# Nanobody variants against a DUF4258 domain-containing protein from Caldilineaceae

Target: MTVKFTLHASRRMVQRRVSEQVVLDTIDSPDDIVIGEMGESIAIRRHLRDEIRVVYEENPDGVYVVFTVIRTRISEQGDD

Starting nanobody, numbered sequentially: QVQLQESGGGLVQAGGSLRLSCAASGRTSGIFAMGWFRQAPGKEREFVAAIFWIFGTTKYVDSVKGRFTISRDNSKNTVYLEMNSLKPEDTAVYYCGALVFDDDTVSPEDITIYWGQGTQVTVSS

The two are predicted to dock like this:
Amino acid sequence: MTVKFTLHASRRMVQRRVSEQVVLDTIDSPDDIVIGEMGESIAIRRHLRDEIRVVYEENPDGVYVVFTVIRTRISEQGDD
Amino acid sequence: QVQLQESGGGLVQAGGSLRLSCAASGRTSGIFAMGWFRQAPGKEREFVAAIFWIFGTTKYVDSVKGRFTISRDNSKNTVYLEMNSLKPEDTAVYYCGALVFDDDTVSPEDITIYWGQGTQVTVSS
């Protein structure tokens, strides 16, 4: 699996303390995949007490580009 | 920060064709997808089609697959929706939308959708 990151995604990963490995795990083994309003792919996975959302695009060759990474505390979302 | 202008709507007979255009202006460097939604009277707005900037991936709602084609102008921030084999059920106001990531936002989603004002498409039987 080849994964590339936009400058924005890389900046958010640092700010939100989300490692590259956590992003790879989220894309490879998500708890859920949802489609956003414009059809964008969003992989969702629990990490510690948080929900990780990875917004990405995949090409036919299996290359992924990550547009952003969102980290939200699970207890406030009630998502389980 | 992003303005969208739709054009190309109108009245057409069933079986006919129309081409919608949407031109983006303003701070367009953050756009990573554009697409079309539609809203018929008394119904919720629904997704129609989208095209993504990096790989050119296209997405369609099932009811328009094979009839509608979304495309992008390489030299402009303009997307088109070519609508063929139109049906009365396709009658709606069609809205252009743009997905933009915003480094300045404090939003937890990091992504903003900008909308055009819409263009009417009416398909008569």

All structures and binding outcomes here were computed, and none was tested in the laboratory.

## F32W + F52Y + D102E

In the starting nanobody, Phe32 of CDR1 rested on target Phe67, Phe52 of CDR2 covered target Gly39, Glu40 and Glu57, and Asp102 of CDR3 grazed target His8 and Arg12. Substituting all three brought a predicted loss. Tyr52 and Glu102 made new hydrogen bonds, but Trp32 found no stable partner, and the binder's Asp103 lost its salt bridge to target Arg11. Those losses may have outweighed the additions.

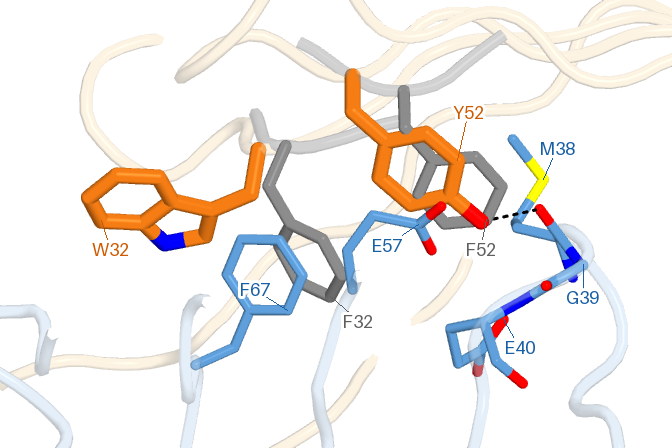
F52Y and F32W near target Met38, Gly39, Glu40, Glu57 and Phe67, with old side chains gray, new ones orange and target residues blue. The close-ups each come from a single predicted structure, whose polar contacts are dashed; a bond that most other predictions lack is treated as absent in the text.

## F52N + G97S + L99I

Here Phe52 changed along with two CDR3 residues: Gly97, which skimmed target Met38, and Leu99, which lay against target Met38 and Glu40. Computed binding went down. The variant could not be placed reliably on the target, so contacts offered no explanation.

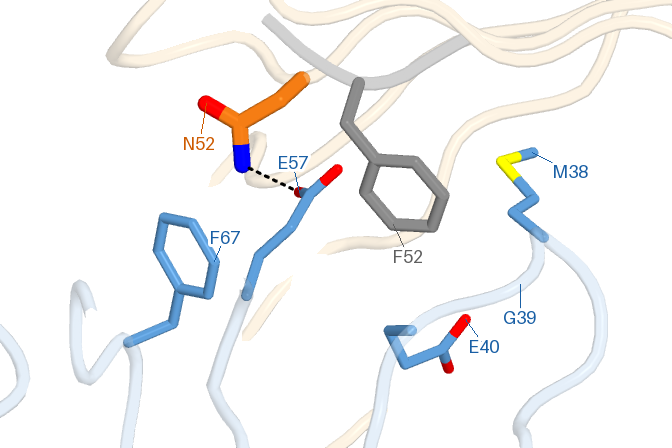
F52N with target Met38, Gly39, Glu40, Glu57 and Phe67.

## F101L + P108D

In CDR3, Phe101 leaned on target His8, while Pro108 only brushed target Arg16 and Ile70. This pair gave a large predicted gain and became the working design. Leu101 kept His8 and also reached target Phe67 and Thr68, suggesting that a branched side chain fitted better than a flat ring. Asp108 made little contact, though its charge may have suited the nearby arginine.

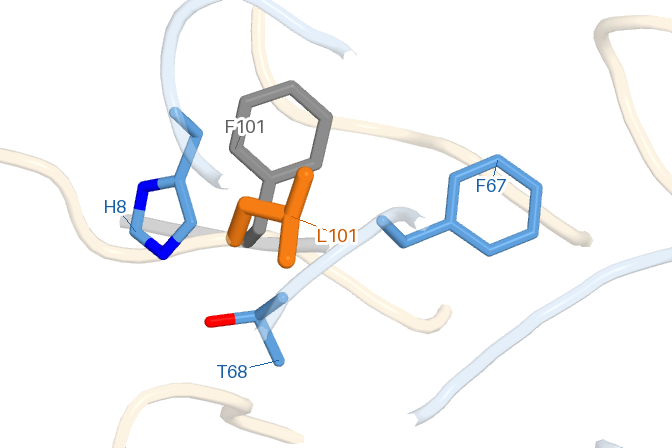
F101L with target His8, Phe67 and Thr68.

## F55G + I113D

Phe55 of CDR2 spread across target Glu57 to Asn59 and Val63 to Val65, whereas Ile113 of CDR3 hardly met target Glu37. Computed binding held level, and the working design stayed. Gly55 gave up the ring's contacts and Asp113 faced Glu37's like charge, but the binder's Thr57 gained a hydrogen bond to the backbone of target Glu58, perhaps compensating.

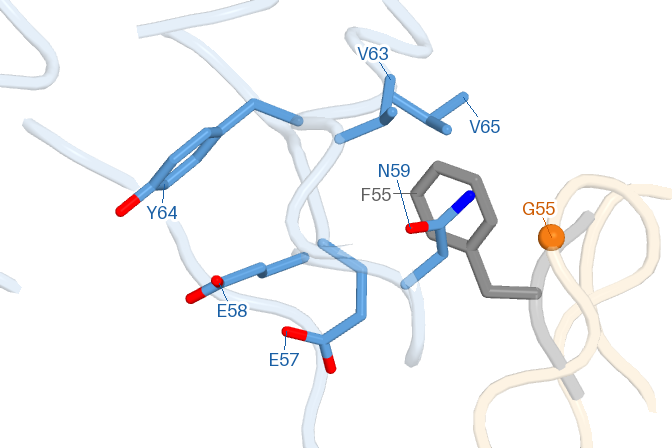
F55G with target Glu57 to Asn59 and Val63 to Val65.

## F52H + F55L + G97N

This variant replaced both CDR2 phenylalanines, which flanked target Glu57, and Gly97 beside target Met38. The predicted loss was large. Leu55 retained most of the old contacts, His52 traded target Gly39 for a hydrogen bond to the Met38 backbone, and Asn97 pressed against Met38. Polar groups may have been costly around that hydrophobic side chain.

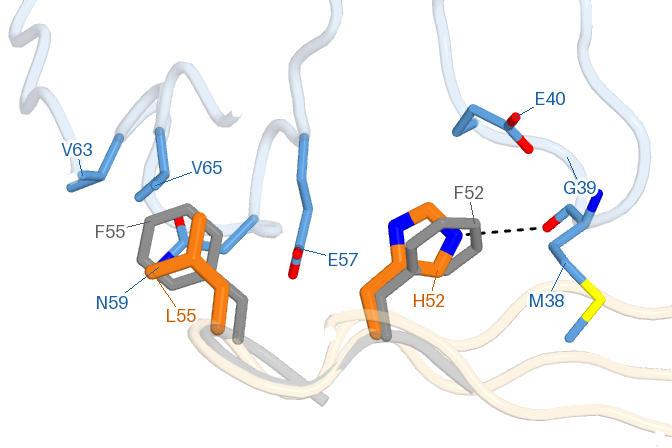
F55L and F52H with target Met38 to Glu40, Glu57, Asn59, Val63 and Val65.

## I54K + F55K

Ile54 in CDR2 touched target Val65 and Phe67, and Phe55 shared Val65. Two lysines here were predicted to impair binding. Lys55 formed a salt bridge with target Asp61, but Lys54 no longer reached Phe67, and the binder's Thr57 lost its backbone bond to target Glu57. An exposed ion pair was probably poor payment for putting charge on a hydrophobic patch.

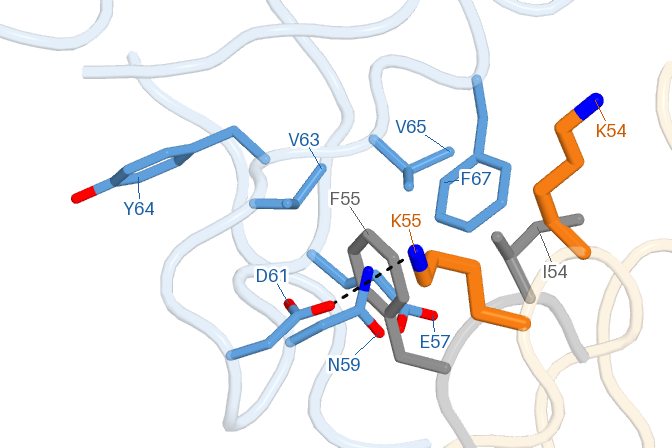
F55K and I54K with target Glu57, Asn59, Asp61, Val63 to Val65 and Phe67.

## G35R + V106L + D108V

Gly35 of CDR1 sat at the edge of target Met38. In CDR3, Val106 had no lasting contact and Asp108 lay loosely by target Arg16. Computed binding went down sharply. Arg35 reached target Glu37 and Met38, while the binder's framework residues Phe37 and Phe47 lost their respective contacts with them, suggesting crowding. Leu106 found no partner, and Val108 removed a charge complementary to Arg16.

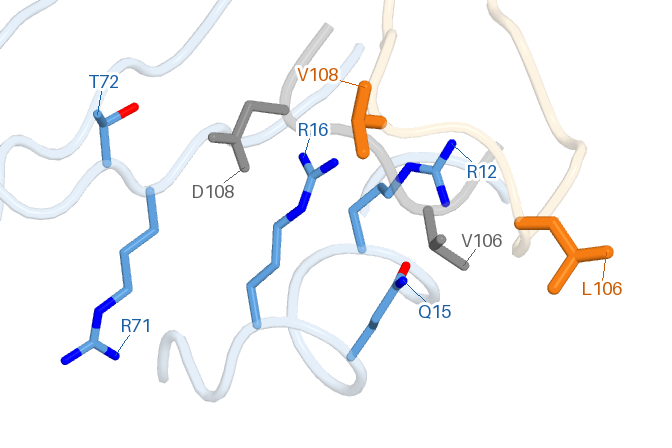
D108V and V106L with target Arg12, Gln15, Arg16, Arg71 and Thr72.

## A50E + F55N + I113Y

Ala50 of CDR2 touched target Met38, Phe55 covered the strands around target Glu57 and Val65, and Ile113 grazed target Glu37. A large predicted loss followed. Tyr113 engaged target Glu37, Met38 and Glu40, but Asn55 made little contact and the same framework contacts disappeared. Glu50 put a charge against Met38, plausibly at a high cost in shed water.

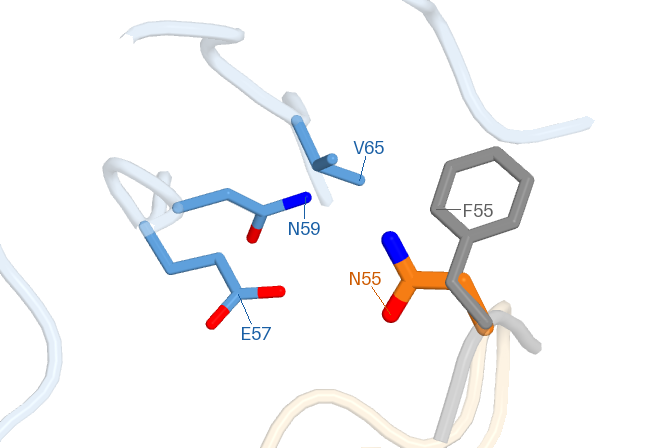
F55N with target Glu57, Asn59 and Val65, the old binder laid onto the new pose.

## A33V + D102N + T105L

Ala33 of CDR1 scarcely reached target Met38, while Asp102 and Thr105 of CDR3 made backbone hydrogen bonds to target Arg12. These substitutions were predicted to improve binding, and the variant became the working design. Val33 now met Met38, Asn102 added a backbone bond to target His8, and Leu105 lay along target Arg11 and Arg12, its backbone bonding to target Gln15. The binder's Asp108 also formed a salt bridge with target Arg16. Arginine's hydrocarbon stem can suit leucine, though no substitution could be credited alone.

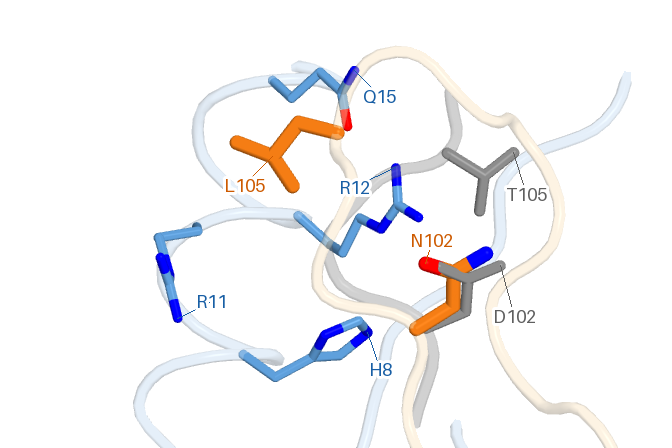
T105L and D102N with target His8, Arg11, Arg12 and Gln15, the old binder laid onto the new pose.

## A50R + F52S + D110E

Ala50 now only skirted target Met38, and Phe52 also reached target Phe67. Asp110 of CDR3 formed salt bridges with target Arg12 and Arg16 and a hydrogen bond to target Thr68. Computed binding fell steeply. Glu110 preserved those links, so the likelier trouble lay in CDR2, where Arg50 and Ser52 offered hydrogen bonds but the ring's broad coverage was gone.

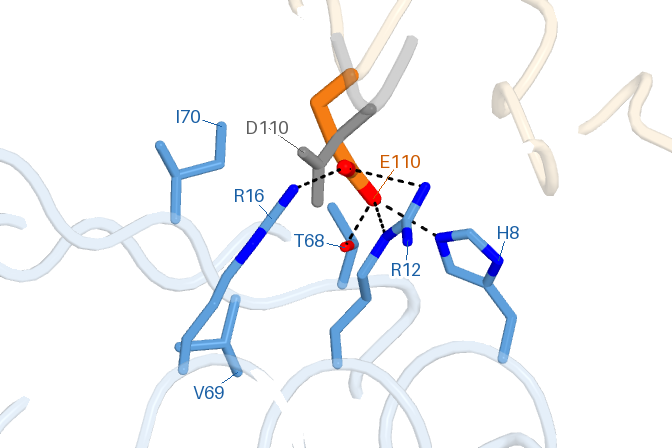
D110E with target His8, Arg12, Arg16 and Thr68 to Ile70.

## F52Y + F55A + K59L

Alongside the two phenylalanines around target Glu57, this variant changed Lys59 of CDR2, which hydrogen-bonded to the backbone of target Gly39. It was predicted to impair binding greatly. Leu59 could not make that bond, Tyr52 left Gly39 and bonded to the backbone of target Ser41, and Ala55 kept only target Asn59. Losing both holds on Gly39 may have mattered.

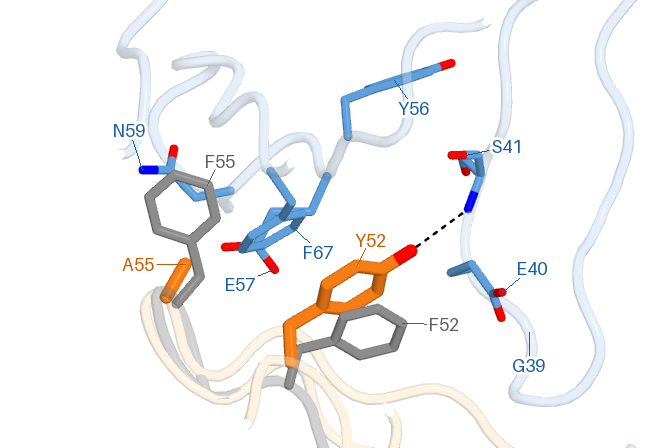
F52Y and F55A with target Gly39 to Ser41, Tyr56, Glu57, Asn59 and Phe67.

## F52N + L99P + L105N

Phe52 and Leu99 both touched target Glu40, and Leu105 lined target Arg11 and Arg12. Replacing them produced a large predicted loss. Asn52 held only target Glu57, Pro99 only target Met38, and Asn105 made just glancing contact. Stripping hydrophobic surface from both loops was the likely cause.

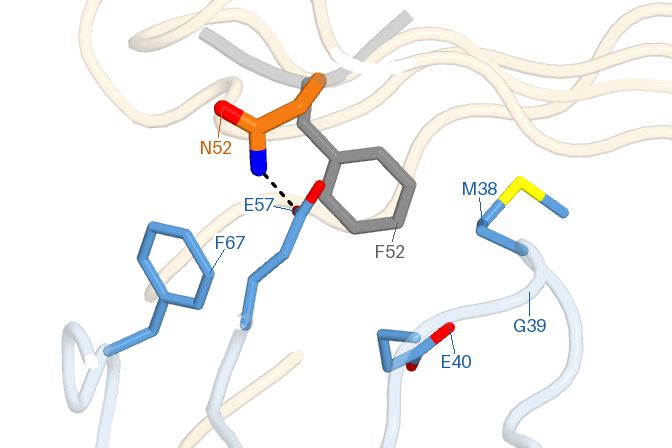
F52N with target Met38, Gly39, Glu40, Glu57 and Phe67.

## G35Y + T57S + G97H

Gly35 and Gly97 bordered target Met38, and Thr57 of CDR2 hydrogen-bonded to target Glu57. Computed binding went far down. Ser57 kept that bond. Tyr35 and His97 both contacted Met38, but the binder's Val33 and Phe47 lost it, as though the new rings had filled space the methionine needed.

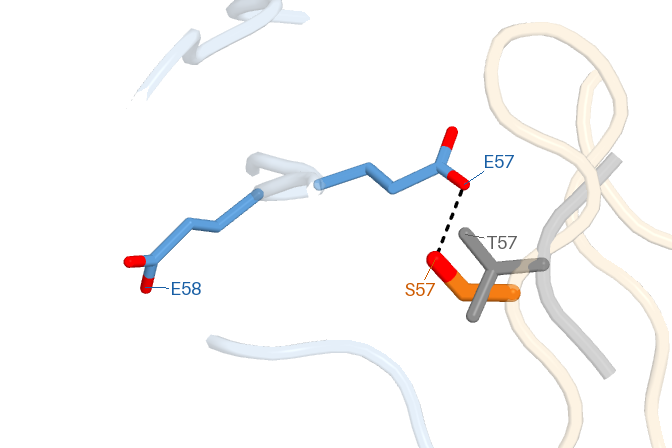
T57S with target Glu57 and Glu58.

## V33A + L101Y + L105Y

Val33 touched target Met38, Leu101 sat among target His8, Phe67 and Thr68, and Leu105 followed target Arg11 and Arg12. The result was a large predicted loss. Ala33 fell short of Met38, Tyr101 lost Thr68, and Tyr105 kept only target Gln15. Backbone bonds from CDR3 to the target helix also vanished, suggesting that the rings unsettled the loop.

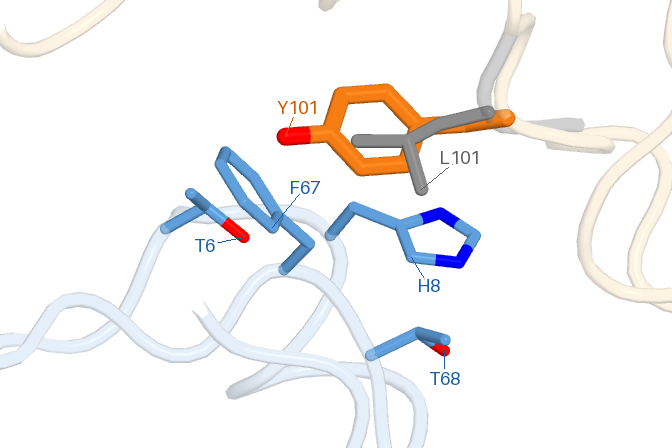
L101Y with target Thr6, His8, Phe67 and Thr68.

## F32W + F55L + L99P

Phe32 rested on target Phe67, Phe55 spanned the strands around target Val65, and Leu99 touched target Met38 and Glu40. Computed binding dropped a long way. Trp32 reached both Phe67 and Glu40, and Leu55 kept most contacts, but Pro99 lost Glu40. The binder's Ile54 left Phe67 and its Lys59 lost the bond to target Gly39. Tryptophan's bulk or proline's rigid backbone may have disturbed the fit.

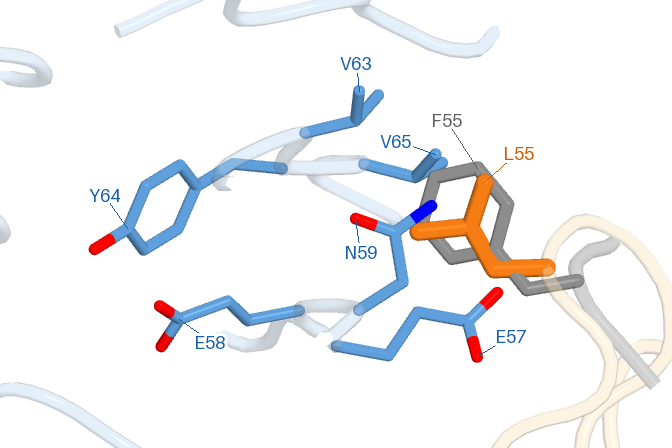
F55L with target Glu57 to Asn59 and Val63 to Val65.

## F55G + E109R + I113D

Phe55 still covered the same strands. In CDR3, Glu109 made a backbone bond to target Arg12, and Ile113 now touched target Met38. Predicted binding was essentially unchanged, so the working design stood. All three new residues made little or no contact. New links from the binder's Thr57 to the backbone of target Glu58, and from its Lys59 to target Glu57, may have offset this.

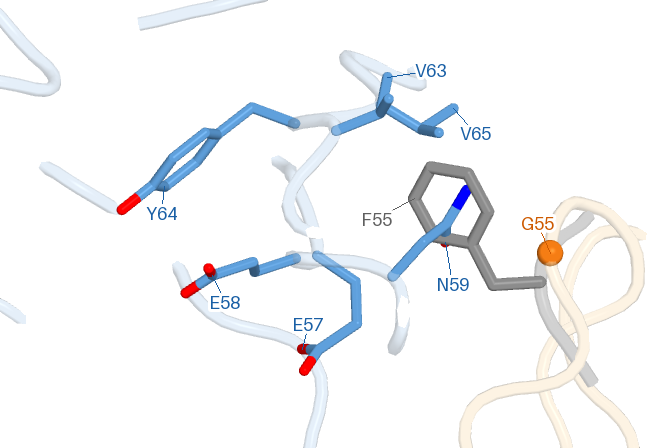
F55G with target Glu57 to Asn59 and Val63 to Val65.

## W53L + F55G + I113D

Trp53 of CDR2 had no persistent target contact, unlike Phe55 over target Glu57 and Val65, and Ile113 against target Met38. This combination gave a predicted gain and was kept. The backbone of Gly55 bonded to Glu57, and the binder's Thr57 again bonded to the backbone of target Glu58. Leu53 made no steady contact, and Asp113 sat near the like charge of target Glu37. Glycine may have let the loop settle against the strand, but contacts did not explain any role for Leu53.

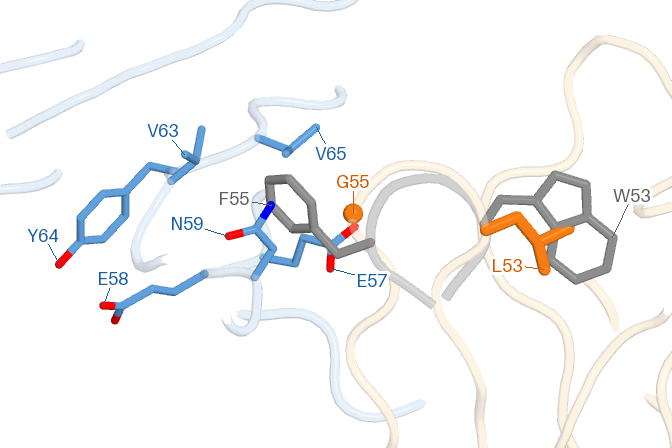
F55G and W53L with target Glu57 to Asn59 and Val63 to Val65.

## What the predictions favored

That last variant was the best overall, with a confidently modelled interface and a large predicted gain over the start. It carried A33V + W53L + F55G + F101L + D102N + T105L + P108D + I113D.

Final nanobody: QVQLQESGGGLVQAGGSLRLSCAASGRTSGIFVMGWFRQAPGKEREFVAAIFLIGGTTKYVDSVKGRFTISRDNSKNTVYLEMNSLKPEDTAVYYCGALVLNDDLVSDEDITDYWGQGTQVTVSS

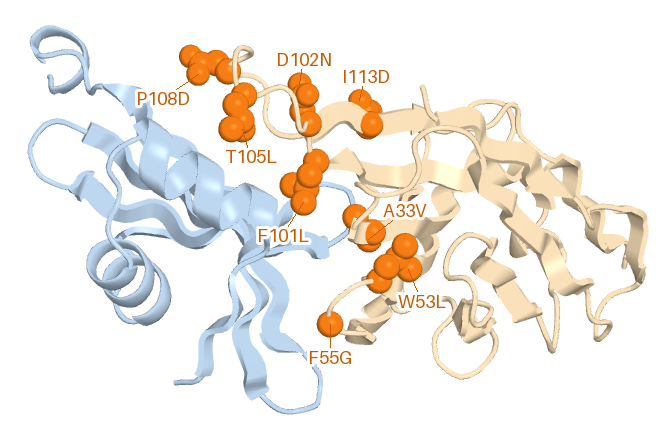
The final complex, with the target pale blue, the binder pale orange and side chains that differ from the start as orange spheres.

Because substitutions came in groups, these preferences were inferences. Around target Met38, the predictions favored hydrophobic binder residues, Val33, Phe37, Phe47 and Leu99, with positions 35, 50 and 97 kept small. Target Phe67 was best served by the binder's Phe32, Phe52, Ile54 and Leu101, and every variant replacing Phe52 brought a predicted loss.

At target Glu57 and Glu58, hydrogen bonds from the binder's Gly55 and Thr57 could stand in for a ring, while its Lys59 held the backbone of target Gly39. Along the target helix, the predictions favored leucines at binder positions 101 and 105, backbone bonds from CDR3, and aspartates at 108 and 110 facing target Arg16, with Asp110 also engaging target Arg12.

They argued against bulk or charge crowding Met38, proline at binder position 99, rings in place of the two helix-facing leucines, and giving up hydrophobic coverage merely to add a polar contact.